# Editing an antibody Fv against glycine cleavage system H protein

The target is glycine cleavage system H protein from a Dehalococcoidia bacterium.

Target sequence: MGEGEPTQTPHDLAYSNDHLWVRRDGGEALLGVTAFACDQLGEIVYVELPEAGTVLHQDEPFGVIESVKSVSDLFAPVSGLVVERNDAAVGAPEVIGQSPYGEGWLLRVSVGDEGEMDSLMDATTYRETFLGD

Starting Fv, with heavy and light chains each numbered sequentially: VH: EVQLQESGPSLVKPSQTLSLTCSVTGDSVTSDAWSWIRKFPGNKLEYMGYILTSGSADYHPSLKSRISITRDTSKNQYYLQLNSVTTEDTATYYCASRHLNVWGAGTTVTVSS VL: DIVLTQSPATLSVTPGDSVSLSCRASQSIYRVLHWYQQKSHESPRLLIKYASRSLSGIPSRFSGSGSGTDFTLSINSVETEDFGMYFCQQDLQRLATFGGGTKLEIK

Computed backbone of the complex, before any changes:
């Protein structure tokens, strides 16, 4: 369904300048790569992600994503303890581009600092900033 | 409520090292990322660099050879060290949060013989 | 290094005038452009983020516009409390840069 659907930017997420999204659920959050970034990257063939127990630091690289034409660092949108890594995405990286906000999630983290969320964009701001809406 | 306060010398001689301290209250120095900014005579602002929660720092390319930003968790402080200063380093120095939503009051440093 | 050029350097006005301050980027920064006010003896204060998003508590007479390389801060009906320095700042890259500032002063 849908024929050339516009790039999605779910309104319930927060977004970083480095094109990571954050979905809050209590004291935890899911992290992933935006559909816009996936479009810019093209076909995703490899991802390297930290194991559960790793501490992320906002604005620091935490992993690597590779497409057929480029390799990019993944920068943490928030600090937190990795509580779950999406091993399905590690084993089948194409899912990241196919379902960036669903099955293509990357990490689940325990978020410790609510103040860091204030540095992120809402969906309207992210779309206006990068997509021109 | 986070508050930042700069301290250090107001006068430094050319070729010496400028050392400034930022005291952080209302937050832990290790729970956030912090920056140093300076304002030159004539009102030009320069983002000098930052230190991340991990302790990693990054600096303005023009300063990389002579700048260091560090922290001391036991004192809840972070620091600016700028080596080999010249009169062109005369400025008001501010500490601020990494993303510039919280600023210190600023401290004026004159580099003069 | 992304250079931000602000103009004019000084703007002399009478309270009640409406003014526009310009910021031009050396390359596209999308809308990752923020505006600060700095009054005498004060630290900079964030007014507008992401080109046009006003912060809570900022008077409605302040508004921002622009994208790409050309940005404008507008002050509708300047008040005496508005005199001071205005800076644009980008952080599309991890190391932010600032414009050279515009001084808004009483005529």
């Amino acid at each position: 369904m849908g024929e050339g659907e516009p790039t999605q930017t779910p309104h319930d997420l927060a977004y970083s300048n480095d094109h990571l999204w954050v979905r809050r659920d209590g004291g935890e959050a899911l992290l992933g790569v935006t559909a816009f970034a996936c479009d810019q990257l093209g076909e995703i063939v490899y991802v390297e992600l930290p194991e559960a127990g790793t501490v992320l630091h906002q604005d620091e690289p935490f992993g690597v994503i590779e497409s057929v034409k480029s390799v990019s660092d993944l920068f943490a949108p928030v600090s937190g303890l990795v509580v779950e890594r999406n091993d399905a995405a590690v084993g089948a990286p194409e899912v990241i581009g196919q379902s960036p906000y669903g099955e293509g999630w990357l990490l689940r983290v325990s978020v410790g600092d609510e103040g860091e969320m204030d540095s992120l964009m809402d969906a309207t701001t992210y779309r206006e900033t990068f997509l021109g809406d | 409520e986070v508050q930042l306060q700069e301290s250090g010398p107001s006068l430094v001689k050319p070729s010496q090292t400028l050392s400034l301290t930022c005291s952080v209250t209302g937050d832990s120095v290790t729970s956030d990322a912090w920056s140093w900014i300076r304002k030159f005579p004539g009102n030009k602002l320069e983002y000098m660099g930052y230190i991340l929660t991990s302790g990693s720092a990054d600096y303005h390319p023009s300063l990389k050879s002579r700048i260091s930003i560090t922290r001391d968790t036991s004192k809840n402080q972070y620091y600016l060290q700028l080596n080999s200063v010249t009169t062109e380093d005369t400025a008001t120095y501010y500490c601020a949060s990494r993303h510039l939503n919280v600023w210190g009051a600023g401290t004026t440093v004159t580099v003069s013989s | 290094d992304i250079v931000l050029t602000q103009s004019p350097a000084t703007l002399s006005v009478t309270p009640g005038d409406s003014v526009s301050l310009s910021c031009r980027a050396s390359q596209s920064i999308y809308r990752v452009l923020h505006w600060y006010q700095q009054k005498s003896h004060e630290s900079p204060r964030l007014l507008i983020k992401y080109a046009s998003r006003s912060l809570s508590g900022i008077p409605s007479r302040f508004s921002g516009s622009g994208s790409g390389t050309d940005f404008t801060l507008s002050i509708n009906s300047v008040e005496t409390e508005d005199f001071g320095m205005y800076f644009c700042q980008q952080d599309l890259q991890r190391l932010a840069t600032f414009g050279g500032g515009t001084k808004l002063e009483i005529k």

Every structure and outcome described here is a computed prediction, and none comes from measurement.

1. The first variant changes heavy Asp32 to Arg and light Leu55 to Glu. Neither original residue has a steady contact with the target. Predicted binding is improved over the starting design, and this variant becomes the parent, the design on which further edits are made. Heavy Arg32, in CDR-H1, just reaches target Asp113, while light Glu55 makes no steady contact. Replacing a negative charge with a positive one near a target carboxylate plausibly helps, although the contact is faint and the two edits cannot be separated.

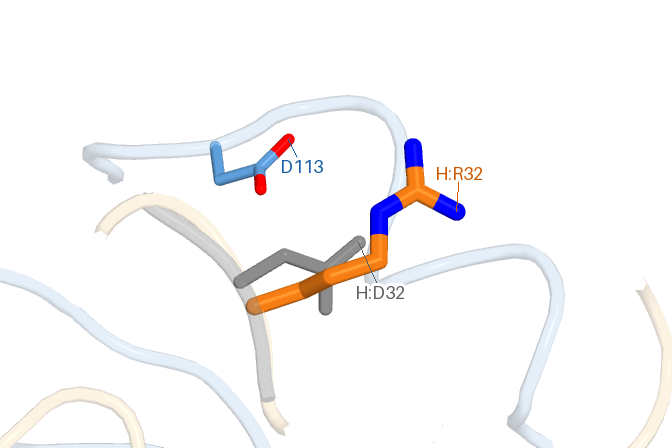
Heavy Asp32 to Arg beside target Asp113, with the old side chain in gray, the new one in orange and the target in blue. Here and below, any dashes link polar atoms that lie close in one sampled model; the text follows the consensus of the predictions, so the two can differ.

2. Heavy Arg32 to Tyr is paired with heavy Ser54 to His. In the parent, the arginine grazes target Asp113, while the serine, in CDR-H2, rests against target His57 and hydrogen bonds to target Glu60 through both backbone and side chain. The variant underperforms badly in silico and is dropped. No reliable binding pose emerges, so there are no new contacts to inspect. An imidazole may fit poorly where a small hydroxyl served, and losing the positive charge could also contribute.

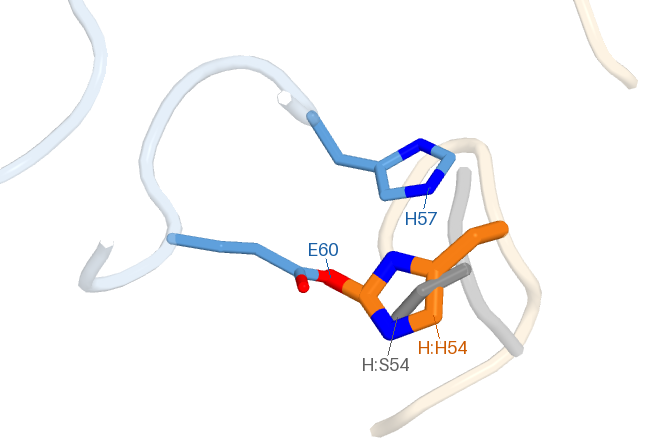
Heavy Ser54 to His, with target His57 and Glu60.

3. Next come heavy Leu52 to Ser and heavy Asn101 to Asp. The leucine, in CDR-H2, lies against target Glu60, and the asparagine, in CDR-H3, has no steady partner. The modelled interaction gets stronger, and both edits are carried forward. Heavy Ser52 now hydrogen bonds to target Glu60, while heavy Asp101 stays out of contact. Elsewhere, heavy Ser31 gains packing and a hydrogen bond with target Asp113, and heavy Asp27 comes close to that same negative charge. A hydroxyl probably suits the glutamate better than a hydrocarbon does, though neither edit is tested alone.

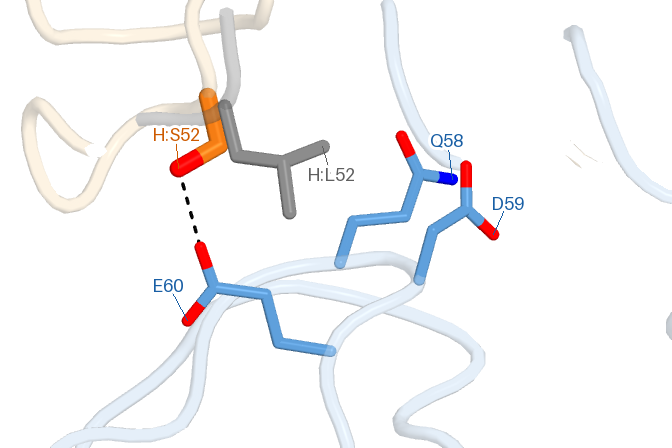
Heavy Leu52 to Ser, with target Gln58, Asp59 and Glu60.

4. This variant combines heavy Asp27 to Pro with light Tyr50 to Met. The aspartate sits near the like charge of target Asp113, and the tyrosine, in CDR-L2, packs against target Met121 and Thr125. Predicted binding is sharply reduced, so the parent stays. The antibody can no longer be placed with confidence. Any relief of charge repulsion may be outweighed by proline constraining CDR-H1, or by a flexible methionine failing to replace a flat ring.

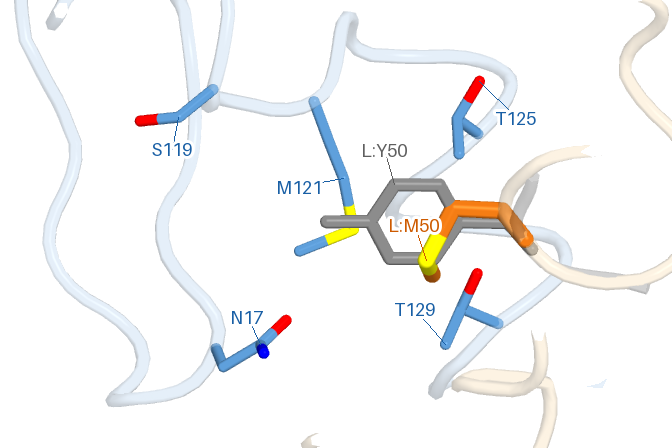
Light Tyr50 to Met, overlaid on the parent's pose near target Met121 and Thr125.

5. Two aromatic residues change together, light Tyr30 to Arg and light Tyr50 to Ile. The first, in CDR-L1, lies on target Thr129 and Phe130, and the second on target Met121 and Thr125. The pair is predicted to impair binding severely and is discarded. The model finds no convincing arrangement for the complex. Both rings cover the target's C-terminal helix and its surroundings, so a likely cause is the loss of broad packing surfaces that neither replacement reproduces.

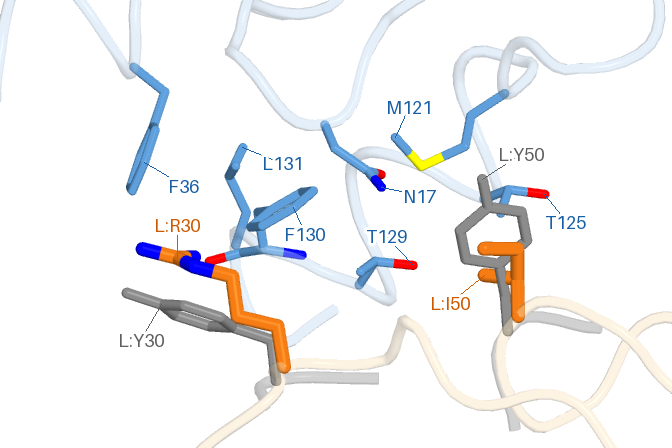
Light Tyr30 to Arg and light Tyr50 to Ile, overlaid on the parent's pose with target Met121, Thr125, Thr129 and Phe130.

6. Light Tyr50 to Gly comes with light Asp91 to Glu. The tyrosine contacts target Met121 and Thr125, and the aspartate, in CDR-L3, makes a backbone hydrogen bond to target Asn17. The modelled interaction gets much weaker, and neither edit is kept. With no dependable pose, the explanation rests on chemistry. Glycine removes the packing side chain entirely and loosens the backbone, while the longer glutamate might disturb the loop beside target Asn17.

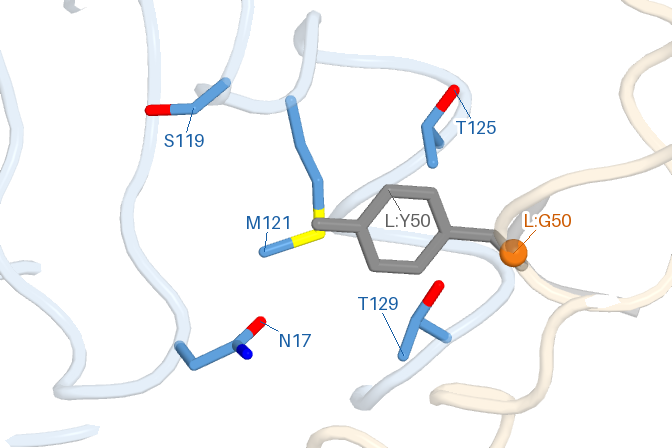
Light Tyr50 to Gly, overlaid on the parent's pose with target Asn17, Met121 and Thr125.

7. The edits here are heavy Ser52 to Asn and light Glu55 to Val. The serine hydrogen bonds to target Glu60, and the glutamate has no steady target contact. Predicted binding is greatly reduced, leaving the parent in place. No trustworthy pose is available to show why. Asparagine may present its donor group in the wrong geometry, but size alone is a poor explanation, since leucine is accommodated here in the starting design. An indirect effect of the light chain valine is also possible.

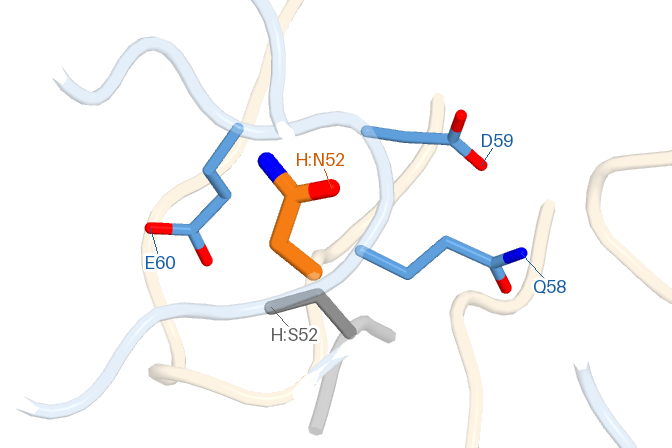
Heavy Ser52 to Asn, with target Gln58, Asp59 and Glu60.

8. Heavy Asp58 to Asn is made alongside light Leu92 to Ile. The aspartate, in CDR-H2, has no steady contact, and the leucine, in CDR-L3, packs against target Phe130. This variant outperforms the parent in silico and replaces it. Heavy Asn58 remains out of contact, and light Ile92 only brushes target Asn17, so the contacts do not explain the gain. One possibility is that removing a negative charge helps the antibody approach an acidic surface.

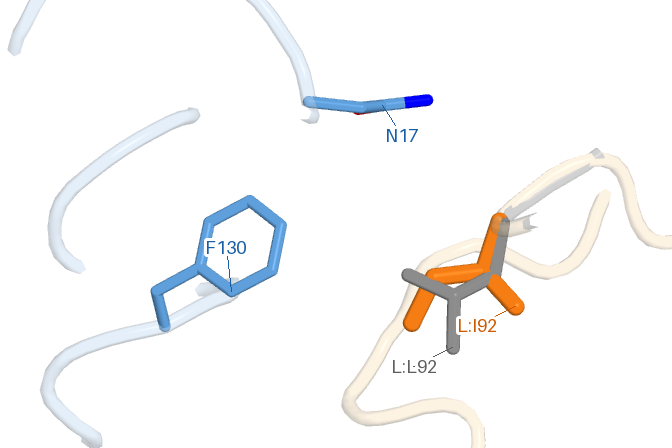
Light Leu92 to Ile, with target Asn17 and Phe130.

9. Heavy Val29 to Ile accompanies heavy Thr53 to Tyr. The valine makes no steady target contact, whereas the threonine, in CDR-H2, hydrogen bonds to target His57 and Ser79. Together the edits are predicted to diminish binding greatly, and they are set aside. Heavy Tyr53 packs against target His57 and Gln58 but makes neither hydrogen bond. Heavy Ser54 also loses its backbone bond to target His57, and heavy His99 loses its packing on target Ser119. The bulky ring probably disrupts a close polar fit, though heavy Ile29, still out of contact, could act indirectly.

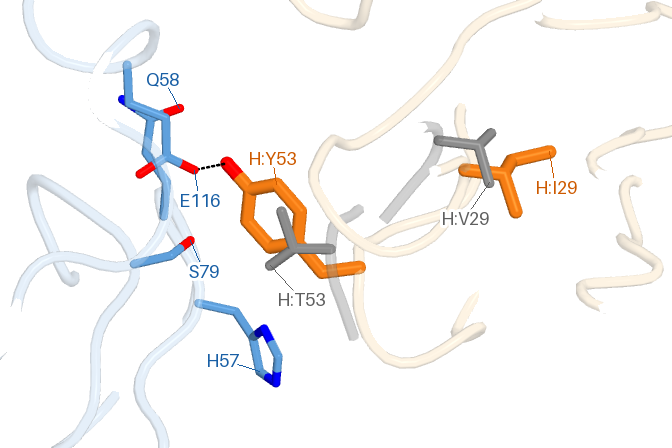
Heavy Thr53 to Tyr and heavy Val29 to Ile, with target His57, Gln58, Ser79 and Glu116.

10. This variant takes heavy Arg32 to Ser and light Arg53 to Ser. In the current parent, heavy Arg32 forms a salt bridge with target Asp113. Light Arg53, in CDR-L2, bridges to target Asp122 and Glu128, and both packs against and hydrogen bonds to target Thr125. The modelled interaction becomes far weaker, and the parent is retained. Heavy Ser32 scarcely reaches target Asp113, and light Ser53 has no steady contact. Gains elsewhere, including a hydrogen bond from light Tyr50 to target Asn17, apparently cannot make up for the arginines' charge and reach.

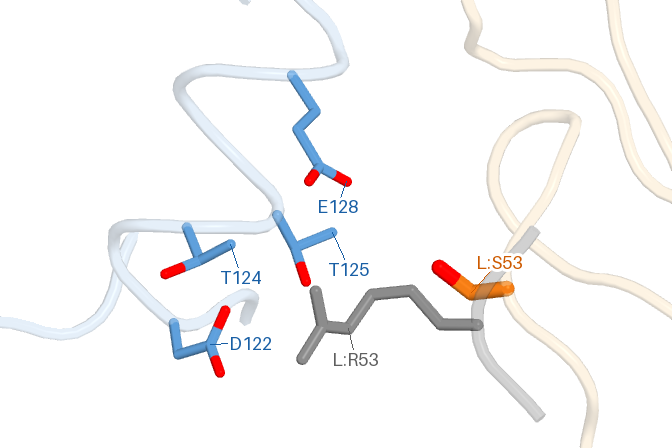
Light Arg53 to Ser, with target Asp122, Thr124, Thr125 and Glu128.

11. Light Tyr50 to Gln is combined with light Asp91 to Asn. The parent uses these positions to pack on target Met121 and Thr125 and to make a backbone hydrogen bond to target Asn17, respectively. In silico the variant underperforms by a wide margin and is not kept. Its placement on the target is uncertain. Methionine, isoleucine, glycine and glutamine at light position 50 all accompany this same result, which suggests that the tyrosine matters, even though each comes with a second edit.

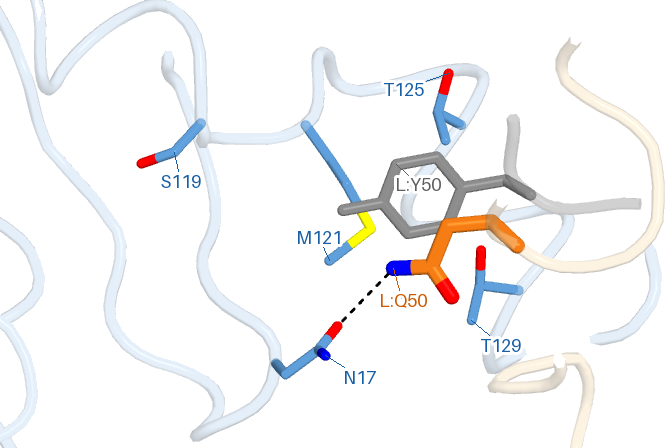
Light Tyr50 to Gln, with target Asn17, Met121 and Thr125.

12. Both CDR3 loops are edited, with heavy Arg98 to Tyr and light Arg94 to Ala. Heavy Arg98 forms a salt bridge with target Asp59. Light Arg94 forms one with target Asp18, hydrogen bonds to the backbone of target Asp59, and lies against that residue and target Phe75. A large reduction in binding is predicted, so both arginines stay. The antibody adopts a different pose, in which heavy Tyr98 grazes target Phe75 and light Ala94 has no steady partner. The arginines probably help set the binding orientation by pairing with these two target aspartates.

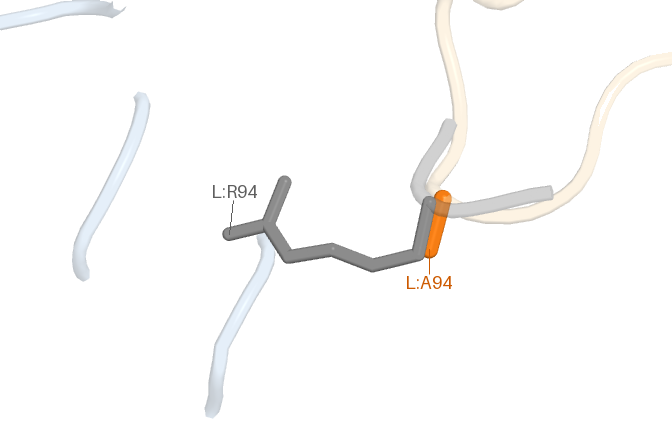
Light Arg94 to Ala, with the parent overlaid on the variant's pose and no target residue near enough to draw.

13. Within CDR-H1, heavy Asp27 to Glu joins heavy Arg32 to Glu. Both original residues face target Asp113, the aspartate as a nearby like charge and the arginine as a salt bridge partner. These edits are predicted to impair binding heavily and go no further. Both glutamates now sit close to target Asp113, and hydrogen bonds are lost from heavy Thr53 to target Ser79 and from light Arg94 to the backbone of target Asp59. Repulsion is the likely cause, consistent with arginine at heavy position 32 faring better in every comparison so far.

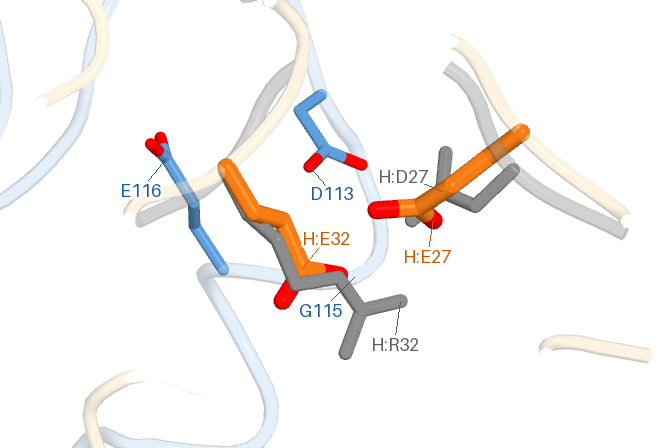
Heavy Arg32 to Glu and heavy Asp27 to Glu, with target Asp113, Gly115 and Glu116.

14. Light Val32 to Gln is tried with light Arg53 to His. The valine, in CDR-L1, touches target Phe130, and the arginine engages target Asp122, Thr125 and Glu128. Predicted binding is strongly reduced, and the parent stands. The complex has no well-defined pose. Histidine is shorter than arginine and mostly neutral, so it is unlikely to keep the salt bridges, and a polar glutamine may be a poorer neighbour for the phenyl ring.

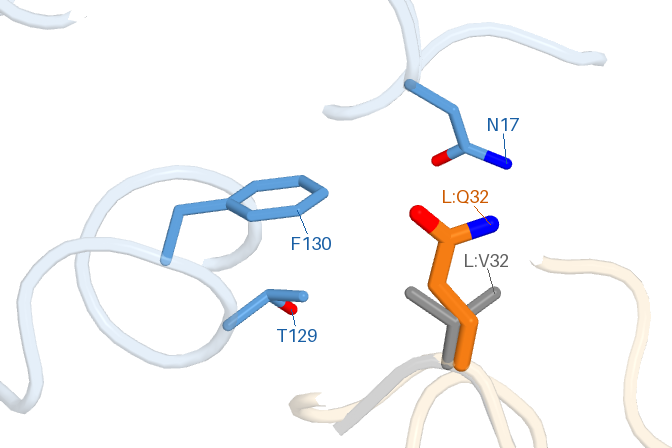
Light Val32 to Gln, overlaid on the parent's pose with target Asn17, Thr129 and Phe130.

15. Light Tyr30 to Ala is paired with light Ile92 to Leu, which restores the starting residue there. The tyrosine covers target Thr129 and Phe130, and the isoleucine lightly touches target Asn17. The modelled interaction gets weaker, and the variant is dropped. Light Ala30 keeps only the contact with target Thr129, light Leu92 still just reaches target Asn17, and light Val32 loses its packing on target Phe130. New polar contacts appear, including a salt bridge from light Arg31 to target Glu128. They seem not to compensate for the lost packing on the phenylalanine, although the reversion may share responsibility.

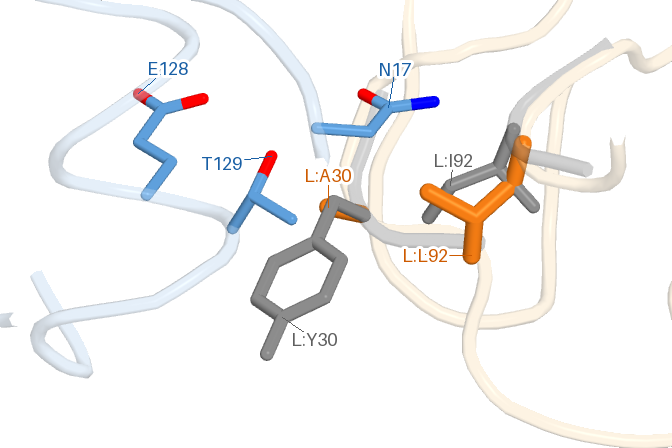
Light Tyr30 to Ala and light Ile92 to Leu, with the parent overlaid on the variant's pose near target Asn17, Glu128 and Thr129.

16. Heavy Arg98 to Lys comes with light Val32 to Ala. The arginine pairs with target Asp59, and the valine rests on target Phe130. The variant underperforms the parent severely in silico and is discarded. No credible pose is found, although both edits are chemically conservative. Lysine keeps the charge but lacks arginine's flat array of hydrogen bond donors, and alanine may be too short to reach the ring. Either could account for the loss.

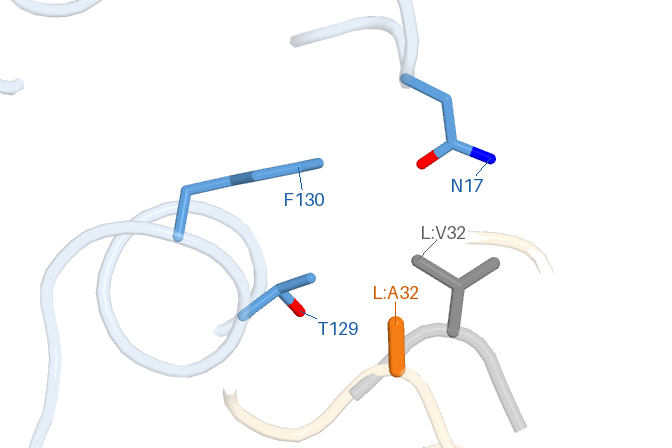
Light Val32 to Ala, with target Asn17, Thr129 and Phe130.

17. This variant changes light Val32 to Tyr and light Arg53 to Tyr. In the parent, the valine packs against target Phe130, and the arginine contacts target Asp122, Thr125 and Glu128. The edits are predicted to diminish binding and are not adopted. The pose changes, with light Tyr32 lying against target Asn17 and Met121 and hydrogen bonding to the backbone of target Ser119, while light Tyr53 hydrogen bonds to target Asp118. This alternative arrangement seems to be worth less than the salt bridges and compact hydrophobic contact it replaces.

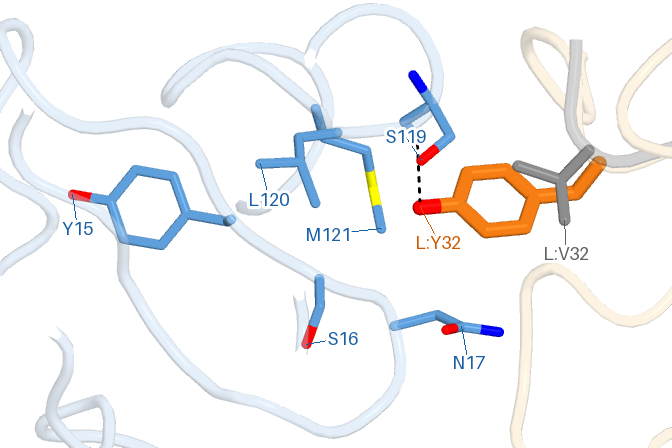
Light Val32 to Tyr, with the parent overlaid on the variant's pose near target Asn17, Ser119 and Met121.

The best design overall is variant 8: VH: EVQLQESGPSLVKPSQTLSLTCSVTGDSVTSRAWSWIRKFPGNKLEYMGYISTSGSANYHPSLKSRISITRDTSKNQYYLQLNSVTTEDTATYYCASRHLDVWGAGTTVTVSS VL: DIVLTQSPATLSVTPGDSVSLSCRASQSIYRVLHWYQQKSHESPRLLIKYASRSESGIPSRFSGSGSGTDFTLSINSVETEDFGMYFCQQDIQRLATFGGGTKLEIK

It carries heavy Asp32 to Arg, Leu52 to Ser, Asp58 to Asn and Asn101 to Asp, together with light Leu55 to Glu and Leu92 to Ile. Its predicted binding is greatly improved over the start, and its interface is modelled with moderate confidence.

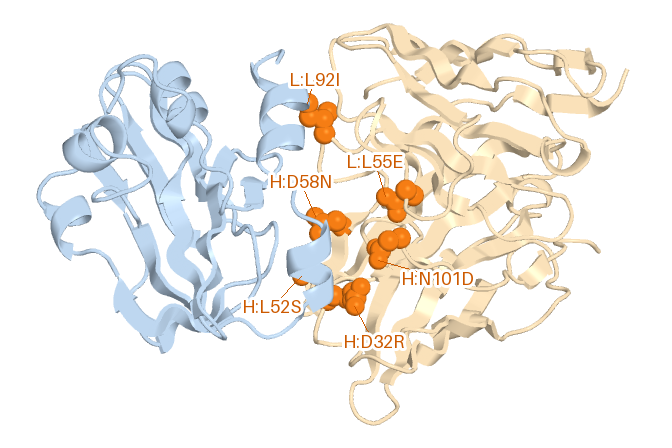
The whole final complex, with the target in pale blue, the binder in pale orange and side chains that differ from the start as orange spheres.

Because every variant contains two edits, the preferences at single positions are inferences. The predictions favor arginines facing this target's acidic residues: heavy Arg32 at target Asp113, heavy Arg98 at target Asp59, light Arg94 at target Asp18 and Asp59, and light Arg53 at target Asp122 and Glu128. They favor small hydroxyl side chains at heavy positions 52 to 54, where hydrogen bonds form with target His57, Glu60 and Ser79. Around the target's C-terminal helix they favor packing, with light Tyr50 on target Met121 and Thr125, light Tyr30 on target Thr129 and Phe130, and a compact light Val32 beside that phenylalanine.

The predictions argue against placing more negative charge near target Asp113, enlarging the small CDR-H2 residues, or removing the rings at light positions 30 and 50. They also disfavor replacing light Val32 or any of those four arginines, including when the variant picks up new contacts in exchange.